Interviewer: The target is a CdiI immunity protein domain-containing protein from Pseudomonadota: MSNDRFDQELFQRIDEVLLYHWDPDGIARDPVEREHYASFVPEIFSALLDDADGQRVMEILLLLETEFLGLSPRPSHARRVADILVDWRAVLEHKYTGASSY

The starting binder is a nanobody: QVQLVESGGGSAQPGGSLRLSCAVSGSSIIVLTAGWFRQAPGKQRELVARITMYSGDANYADSVKGRFTISRDNGWNTVYLQSNSLKPEDSAVYYCNVEFMYRGSVERYDYWGQGTQVTVSS

The two are predicted to dock like this:
Amino acid sequence: MSNDRFDQELFQRIDEVLLYHWDPDGIARDPVEREHYASFVPEIFSALLDDADGQRVMEILLLLETEFLGLSPRPSHARRVADILVDWRAVLEHKYTGASSY
Amino acid sequence: QVQLVESGGGSAQPGGSLRLSCAVSGSSIIVLTAGWFRQAPGKQRELVARITMYSGDANYADSVKGRFTISRDNGWNTVYLQSNSLKPEDSAVYYCNVEFMYRGSVERYDYWGQGTQVTVSS
Repeated sequence: MSNDRFDQELFQRIDEVLLYHWDPDGIARDPVEREHYASFVPEIFSALLDDADGQRVMEILLLLETEFLGLSPRPSHARRVADILVDWRAVLEHKYTGASSY
Repeated sequence: QVQLVESGGGSAQPGGSLRLSCAVSGSSIIVLTAGWFRQAPGKQRELVARITMYSGDANYADSVKGRFTISRDNGWNTVYLQSNSLKPEDSAVYYCNVEFMYRGSVERYDYWGQGTQVTVSS
């Protein structure tokens, strides 16, 4: 219950970022595949709460690429995705802990 | 401690409607998916509908597509099953199931409702 709006929006943004920005299997165009990465969202959420610079999130993305999806790692892409996620966390932290919204 | 309150069951005529509700509460929980399963006497429990809370994506059994609609409230704490065009074949005990996690953990838990009877007269 506490942090409901922050948590809800962060979950939603992670779900969208994994599908539309990370998308290592290239399935974003197929609406039948909407749930393809859904099982990874909770792990990314938990890591992102404690990850100041996105390093831990980037390492998780690389692990998921290799160990769960069976792909070659893409470090530069994973770095960019982690940066997007950290940026969203910062935006949402400001939105829900600031005295005023954007 | 997680609590789950089901409501909305009962009797209907063929072609009628019922709205099932499943309200979930607990300290520091985040509901990930929620859905409804049903079990008629002598049959296995089967999925009816499921929704992923953060995406809003819903999946339905073929037998209820176009007739049943699953939805969630803004807080992701209550799930609804709007059951229209009811048939005698829809008669069963309906169980709410939620998948949740505690904030800050990655472990997932399932919680089942006690079940509510839906009876559609023949």

Where do they meet?

Designer: On a helical face of the target, where hydrophobic Phe11, Pro42 and Phe45 lie among acidic Asp7, Asp15 and Glu35. Numbering is sequential along each chain, nanobody included. Nothing here is measured: structures are predicted, and each effect is judged by a computed interface score. Each round mutates the best nanobody so far, called the reference.

Interviewer: What does D57K do?

Designer: Asp57, in CDR2, lies against target Arg34 and Glu35, close to the latter's negative charge. Predicted binding is improved. Lys57 rests on Glu35, and the nanobody's Tyr54 gains contact with target Gln12 and Ala38. Removing the repulsion probably helps, and this becomes the reference.

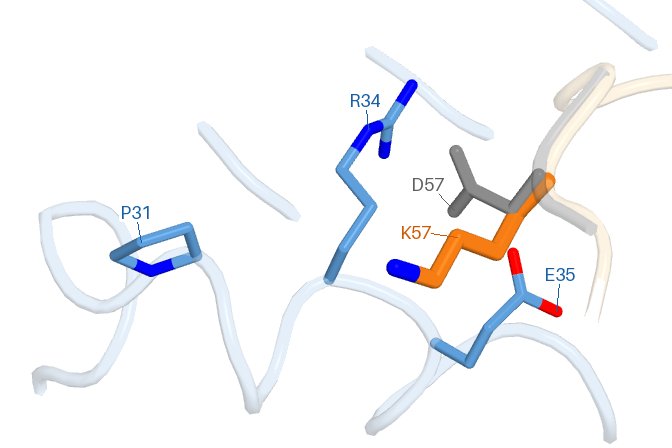
D57K beside target Pro31, Arg34 and Glu35, with the old side chain gray, the new one orange and target residues blue. These views use one predicted model apiece and draw its polar contacts as dashes; some don't hold up in repeat predictions, and the text doesn't count them.

Interviewer: And T52I with G104N?

Designer: Thr52, in CDR2, hydrogen-bonds to target Glu35, while Gly104, in CDR3, grazes target Ser46 and Leu49. The pair is inferior by the score. Ile52 touches Glu35 but has no hydroxyl to offer, and Asn104 finds no steady partner. The nanobody's Ser55 also loses its Glu35 bond. Lost polar contacts may be responsible, though neither mutation is isolated.

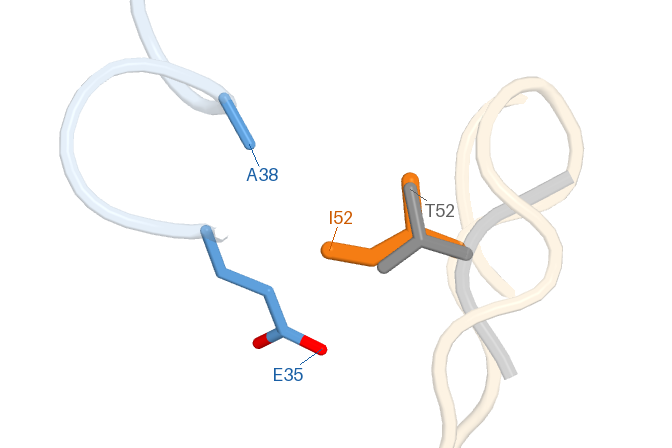
T52I with target Glu35 and Ala38.

Interviewer: What about I30K and S55N?

Designer: Ile30, in CDR1, sits against target Asp7, Phe11 and Phe45, and Ser55, in CDR2, hydrogen-bonds to Glu35. Predicted binding is about unchanged, so the reference stays. Lys30 forms salt bridges with target Asp4 and Asp7 but leaves Phe45, while Asn55 only brushes the surface. Gains and losses may cancel.

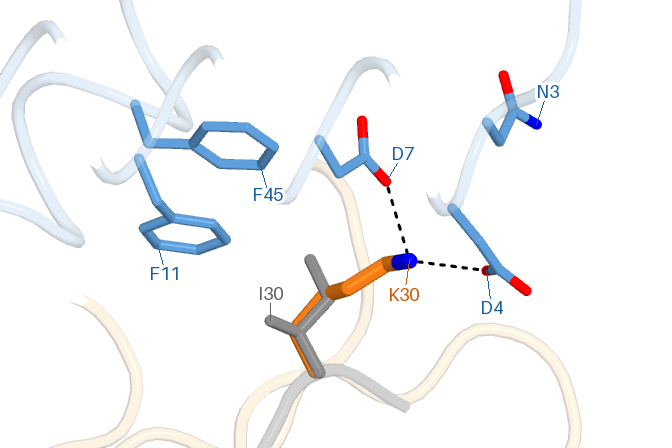
I30K with target Asp4, Asp7, Phe11 and Phe45.

Interviewer: And S55N alone?

Designer: This replaces the same hydroxyl bonded to target Glu35, and predicted binding is reduced. Asn55 makes that bond itself, but the nanobody's Thr52 loses its own, and Tyr54 slips off target Gln12 and Ala38. The larger amide seems to disturb its neighbors, which suggests Lys30 compensates in the previous round.

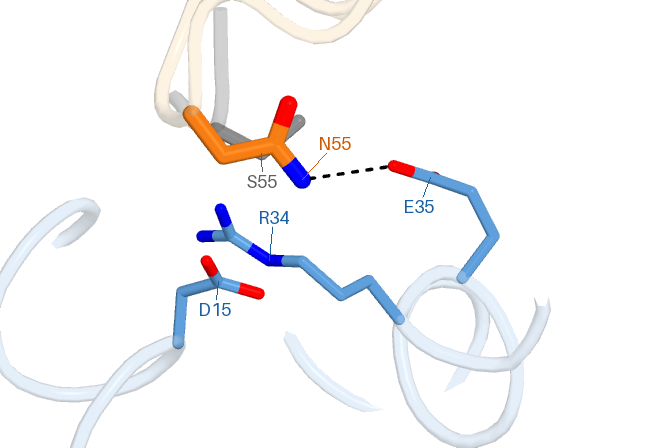
S55N near target Asp15, Arg34 and Glu35.

Interviewer: How do I30T and L32S fare?

Designer: These CDR1 residues both cover target Phe11, with Ile30 also reaching Asp7 and Phe45, and Leu32 reaching Pro42. The variant is far inferior by the score and cannot be placed reliably on the target. Two smaller, polar side chains presumably cover this hydrophobic patch poorly.

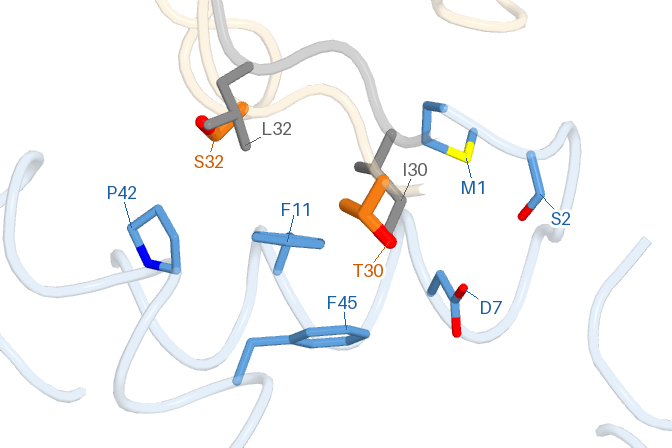
I30T and L32S with target Asp7, Phe11, Pro42 and Phe45.

Interviewer: What happens with K57Y and V106P?

Designer: Lys57 touches target Glu35, and Val106, in CDR3, touches target Glu43. This combination is superior by the score and becomes the reference. Tyr57 spans target Arg34 and Glu35, and the nanobody's Thr52 now nestles against Glu35 too. Pro106 meets target Ser46, although the nanobody's Ser105 loses its backbone bond there. The ring may give broader coverage and proline may stiffen the loop, but their contributions cannot be separated.

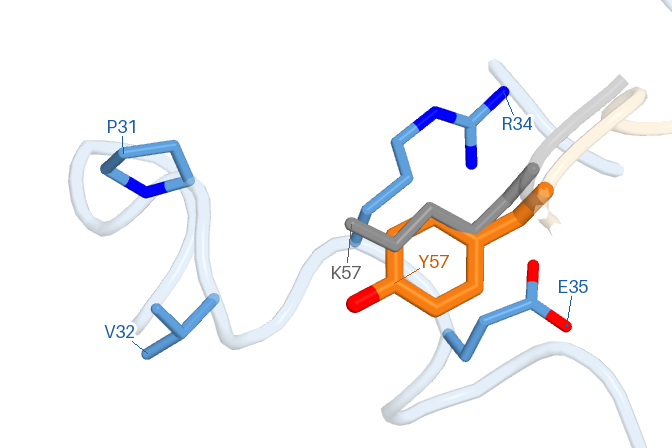
K57Y with target Pro31, Val32, Arg34 and Glu35.

Interviewer: What of L32I with R103L?

Designer: Leu32 contacts target Phe11 and Pro42. Arg103, in CDR3, lies along target Leu49 and forms a salt bridge with Asp7. Predicted binding is sharply reduced, and no dependable binding mode emerges. Leucine cannot make the salt bridge, a plausible cause, but the altered branching at position 32 could contribute.

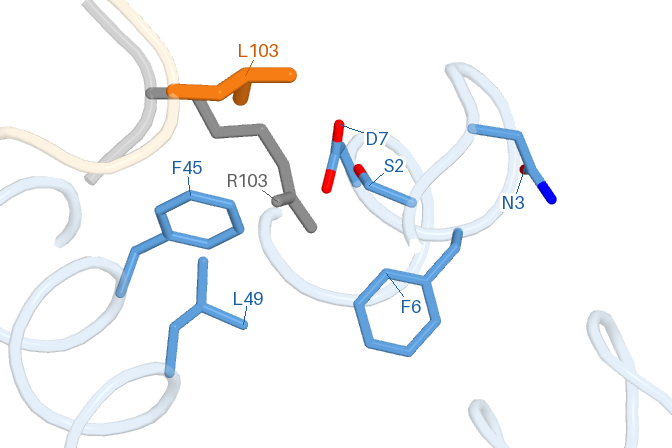
R103L with target Phe6, Asp7, Phe45 and Leu49.

Interviewer: And T52S with R103H?

Designer: Thr52 both touches and hydrogen-bonds to target Glu35, while Arg103 pairs with Asp7. By the score, the result is far inferior. Ser52 hardly reaches Glu35, and His103 settles on target Phe45 and Leu49, away from Asp7. Both shorter side chains give up an acidic partner, which may explain the drop.

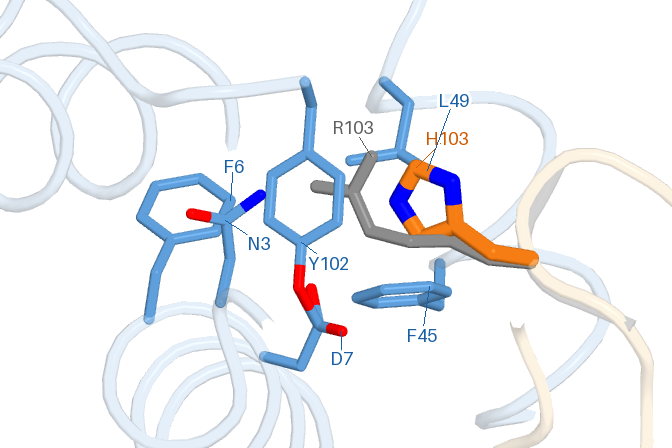
R103H with target Asp7, Phe45 and Leu49.

Interviewer: What does Y54L do?

Designer: Tyr54, in CDR2, contacts target Phe11, Asp15, Ala38 and Val41, and hydrogen-bonds to the Ala38 backbone. Predicted binding is greatly reduced, with the nanobody's placement left uncertain. Hydrophobicity alone seems insufficient here, since leucine lacks tyrosine's reach, flat ring and polar tip.

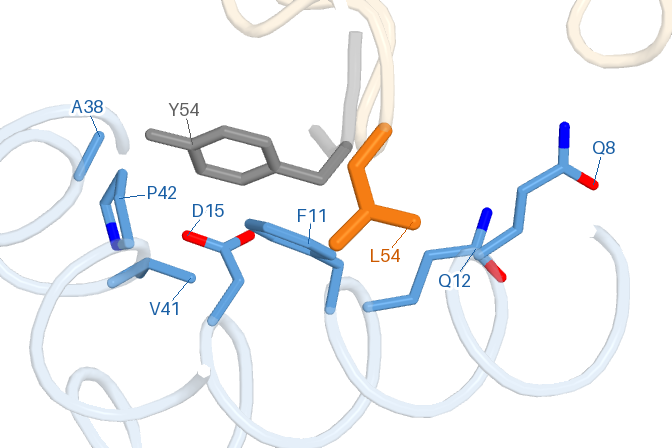
Y54L, overlaid on the reference pose, with target Phe11, Asp15, Ala38 and Val41.

Interviewer: And Y57R?

Designer: Tyr57 lies across target Arg34 and Glu35. Arginine is inferior by the score. It keeps both contacts and adds a salt bridge to Glu35, while the nanobody's Thr52 packs less closely there. An exposed salt bridge may be worth less than the ring's fit, particularly beside positively charged Arg34.

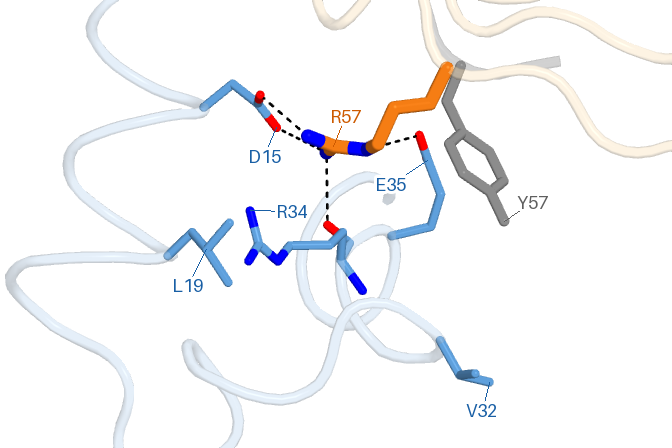
Y57R with target Val32, Arg34 and Glu35.

Interviewer: How about R103Y?

Designer: Arg103 supplies the salt bridge to target Asp7 and the contact with Leu49. With tyrosine, predicted binding is heavily reduced, and no trustworthy complex appears. This single mutation shows that the position matters by itself. Like leucine and histidine, tyrosine offers no lasting positive charge, the likely common problem.

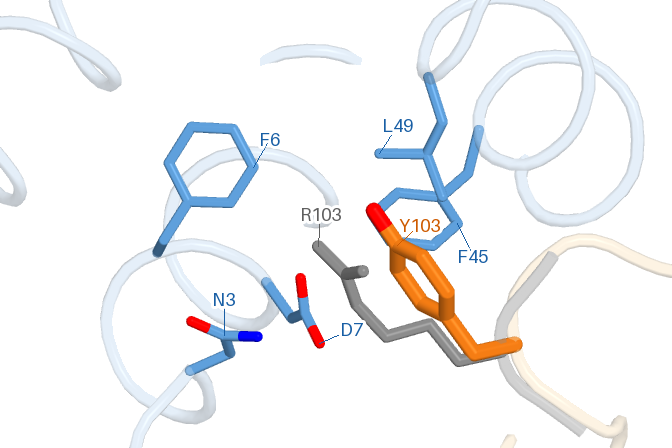
R103Y, overlaid on the reference pose, with target Asp7, Phe45 and Leu49.

Interviewer: And S105D with R108F?

Designer: Both are in CDR3. Ser105 skims target Ser46, while Arg108 rests on Pro42 and hydrogen-bonds to the Ser39 backbone. The pair is much inferior by the score, with no convincing docked arrangement. Phenylalanine cannot donate that bond, and aspartate brings negative charge to an acidic surface. Either could be responsible.

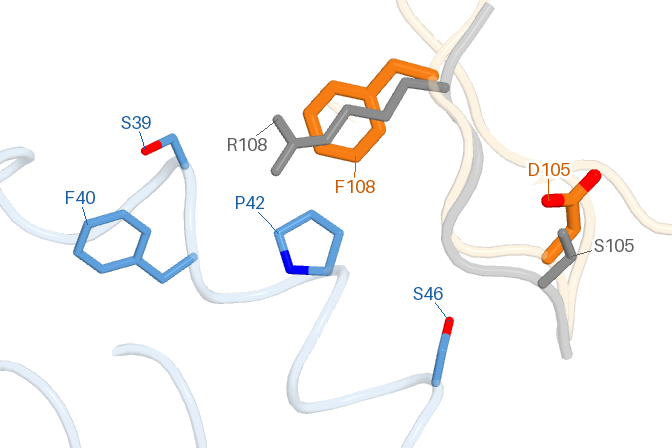
S105D and R108F with target Ser39, Pro42 and Ser46.

Interviewer: What comes of T52Y and Y57M?

Designer: Thr52 and Tyr57 both contact target Glu35, and Tyr57 also covers Arg34. Predicted binding is strongly reduced. Tyr52 keeps the Glu35 hydrogen bond and reaches target Ala38, but the nanobody's Tyr54 loses its packing on Ala38, and Ser55 its Glu35 bond. Met57 touches only Arg34. Crowding at position 52, the missing ring at 57, or both may be the cause.

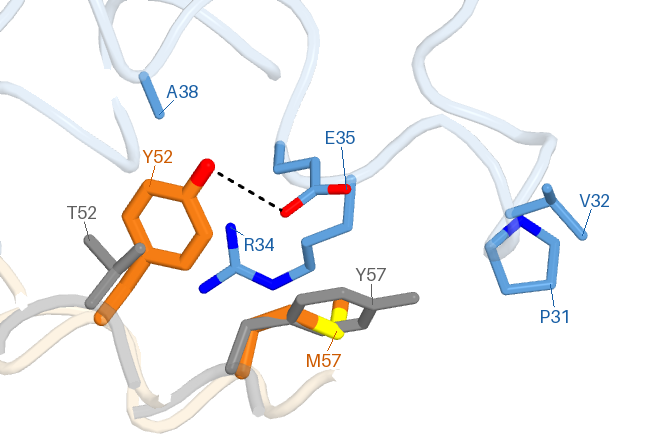
T52Y and Y57M with target Arg34, Glu35 and Ala38.

Interviewer: And Y54H with Y57N?

Designer: Tyr54 stretches from target Phe11 and Asp15 to Ala38 and Val41, while Tyr57 covers Arg34 and Glu35. The score rates this variant far inferior. His54 retains only Phe11 and Asp15, Asn57 only Glu35, and the nanobody's Thr52 lets go of Glu35. The smaller side chains probably leave too much uncovered.

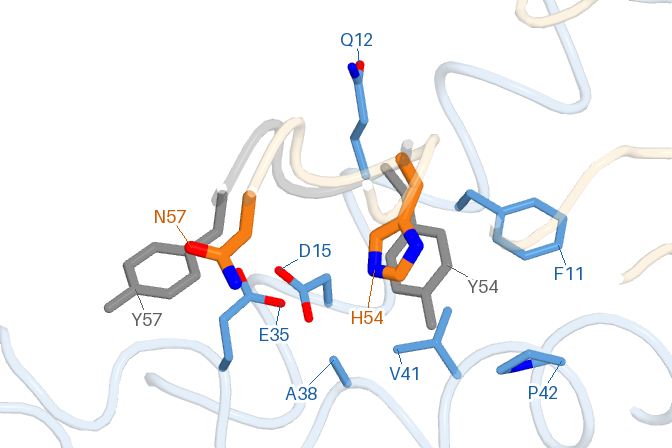
Y54H and Y57N with target Phe11, Asp15, Glu35, Ala38 and Val41.

Interviewer: What about L32I with Y54W?

Designer: Leu32 and Tyr54 share target Phe11, with Leu32 also on Pro42 and Tyr54 bonded to the Ala38 backbone. Predicted binding is essentially unchanged, and the reference stands. Trp54 keeps tyrosine's packing partners, adds target Pro42, and trades the Ala38 bond for one from its own backbone to Gln12. Ile32 leaves Phe11, and the nanobody's Gly75 and Trp76 each lose a contact. The larger ring may offset those losses.

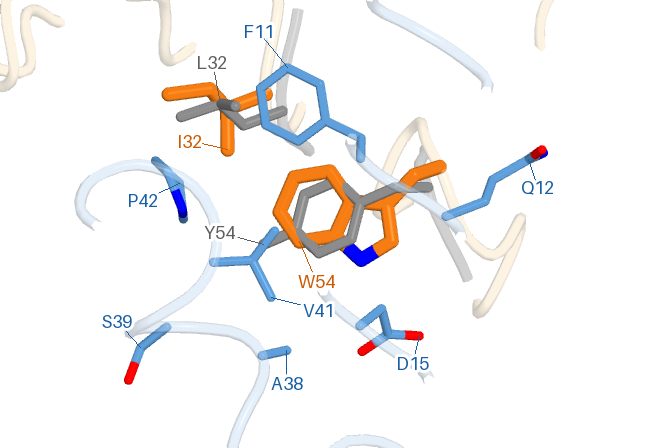
L32I and Y54W with target Phe11, Gln12, Ala38, Val41 and Pro42.

Interviewer: And Y54Q?

Designer: This again replaces the ring lying between target Phe11 and Val41. Predicted binding is reduced, though less than with leucine. Gln54 touches target Phe11, Gln12 and Asp15 but misses Ala38 and Val41. Its amide may suit the polar rim while leaving the hydrophobic part unfilled.

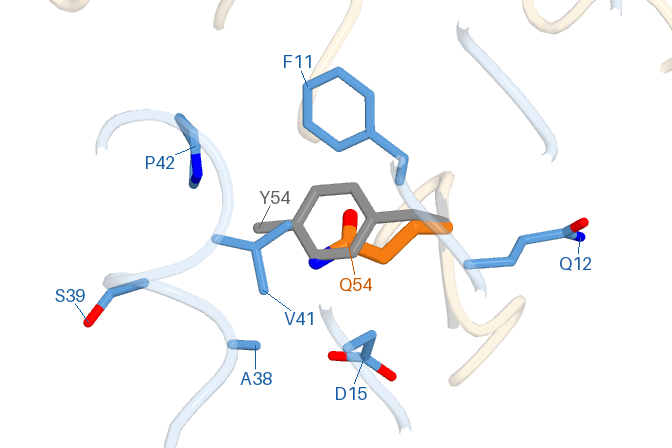
Y54Q with target Phe11, Gln12, Asp15, Ala38 and Val41.

Interviewer: Which design is best overall?

Designer: The one from round six, carrying Tyr57 and Pro106. It is far superior to the start by the score, and its interface is confidently predicted.

Its sequence is: QVQLVESGGGSAQPGGSLRLSCAVSGSSIIVLTAGWFRQAPGKQRELVARITMYSGYANYADSVKGRFTISRDNGWNTVYLQSNSLKPEDSAVYYCNVEFMYRGSPERYDYWGQGTQVTVSS

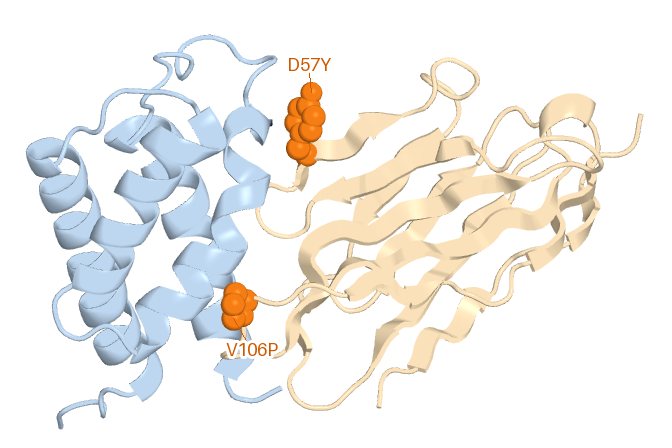
The final complex, with the target pale blue, the nanobody pale orange, and side chains differing from the start as orange spheres.

Interviewer: So what does this target want?

Designer: The predictions favor a large aromatic at nanobody position 54, reaching from target Phe11 to Ala38 and Val41, and arginine at 103 to pair with target Asp7. These have the clearest support from single mutations. Around target Glu35, they favor the small hydroxyl residues Thr52 and Ser55, with tyrosine at 57 ahead of arginine.

Paired mutations suggest keeping hydrophobic bulk at nanobody positions 30 and 32 over target Phe11, although lysine at 30 seems tolerated. They also support Arg108 against target Ser39 and Pro42, with Pro106 near Ser46. The nanobody's framework residues Asn74, Gly75 and Trp76 hold target Gln8, but remain untested.

The predictions disfavor an acid at 57, smaller side chains at 54 and loss of the charge at 103. They also warn against contacts gained at a neighbor's expense, since even a new salt bridge can come with weaker predicted binding.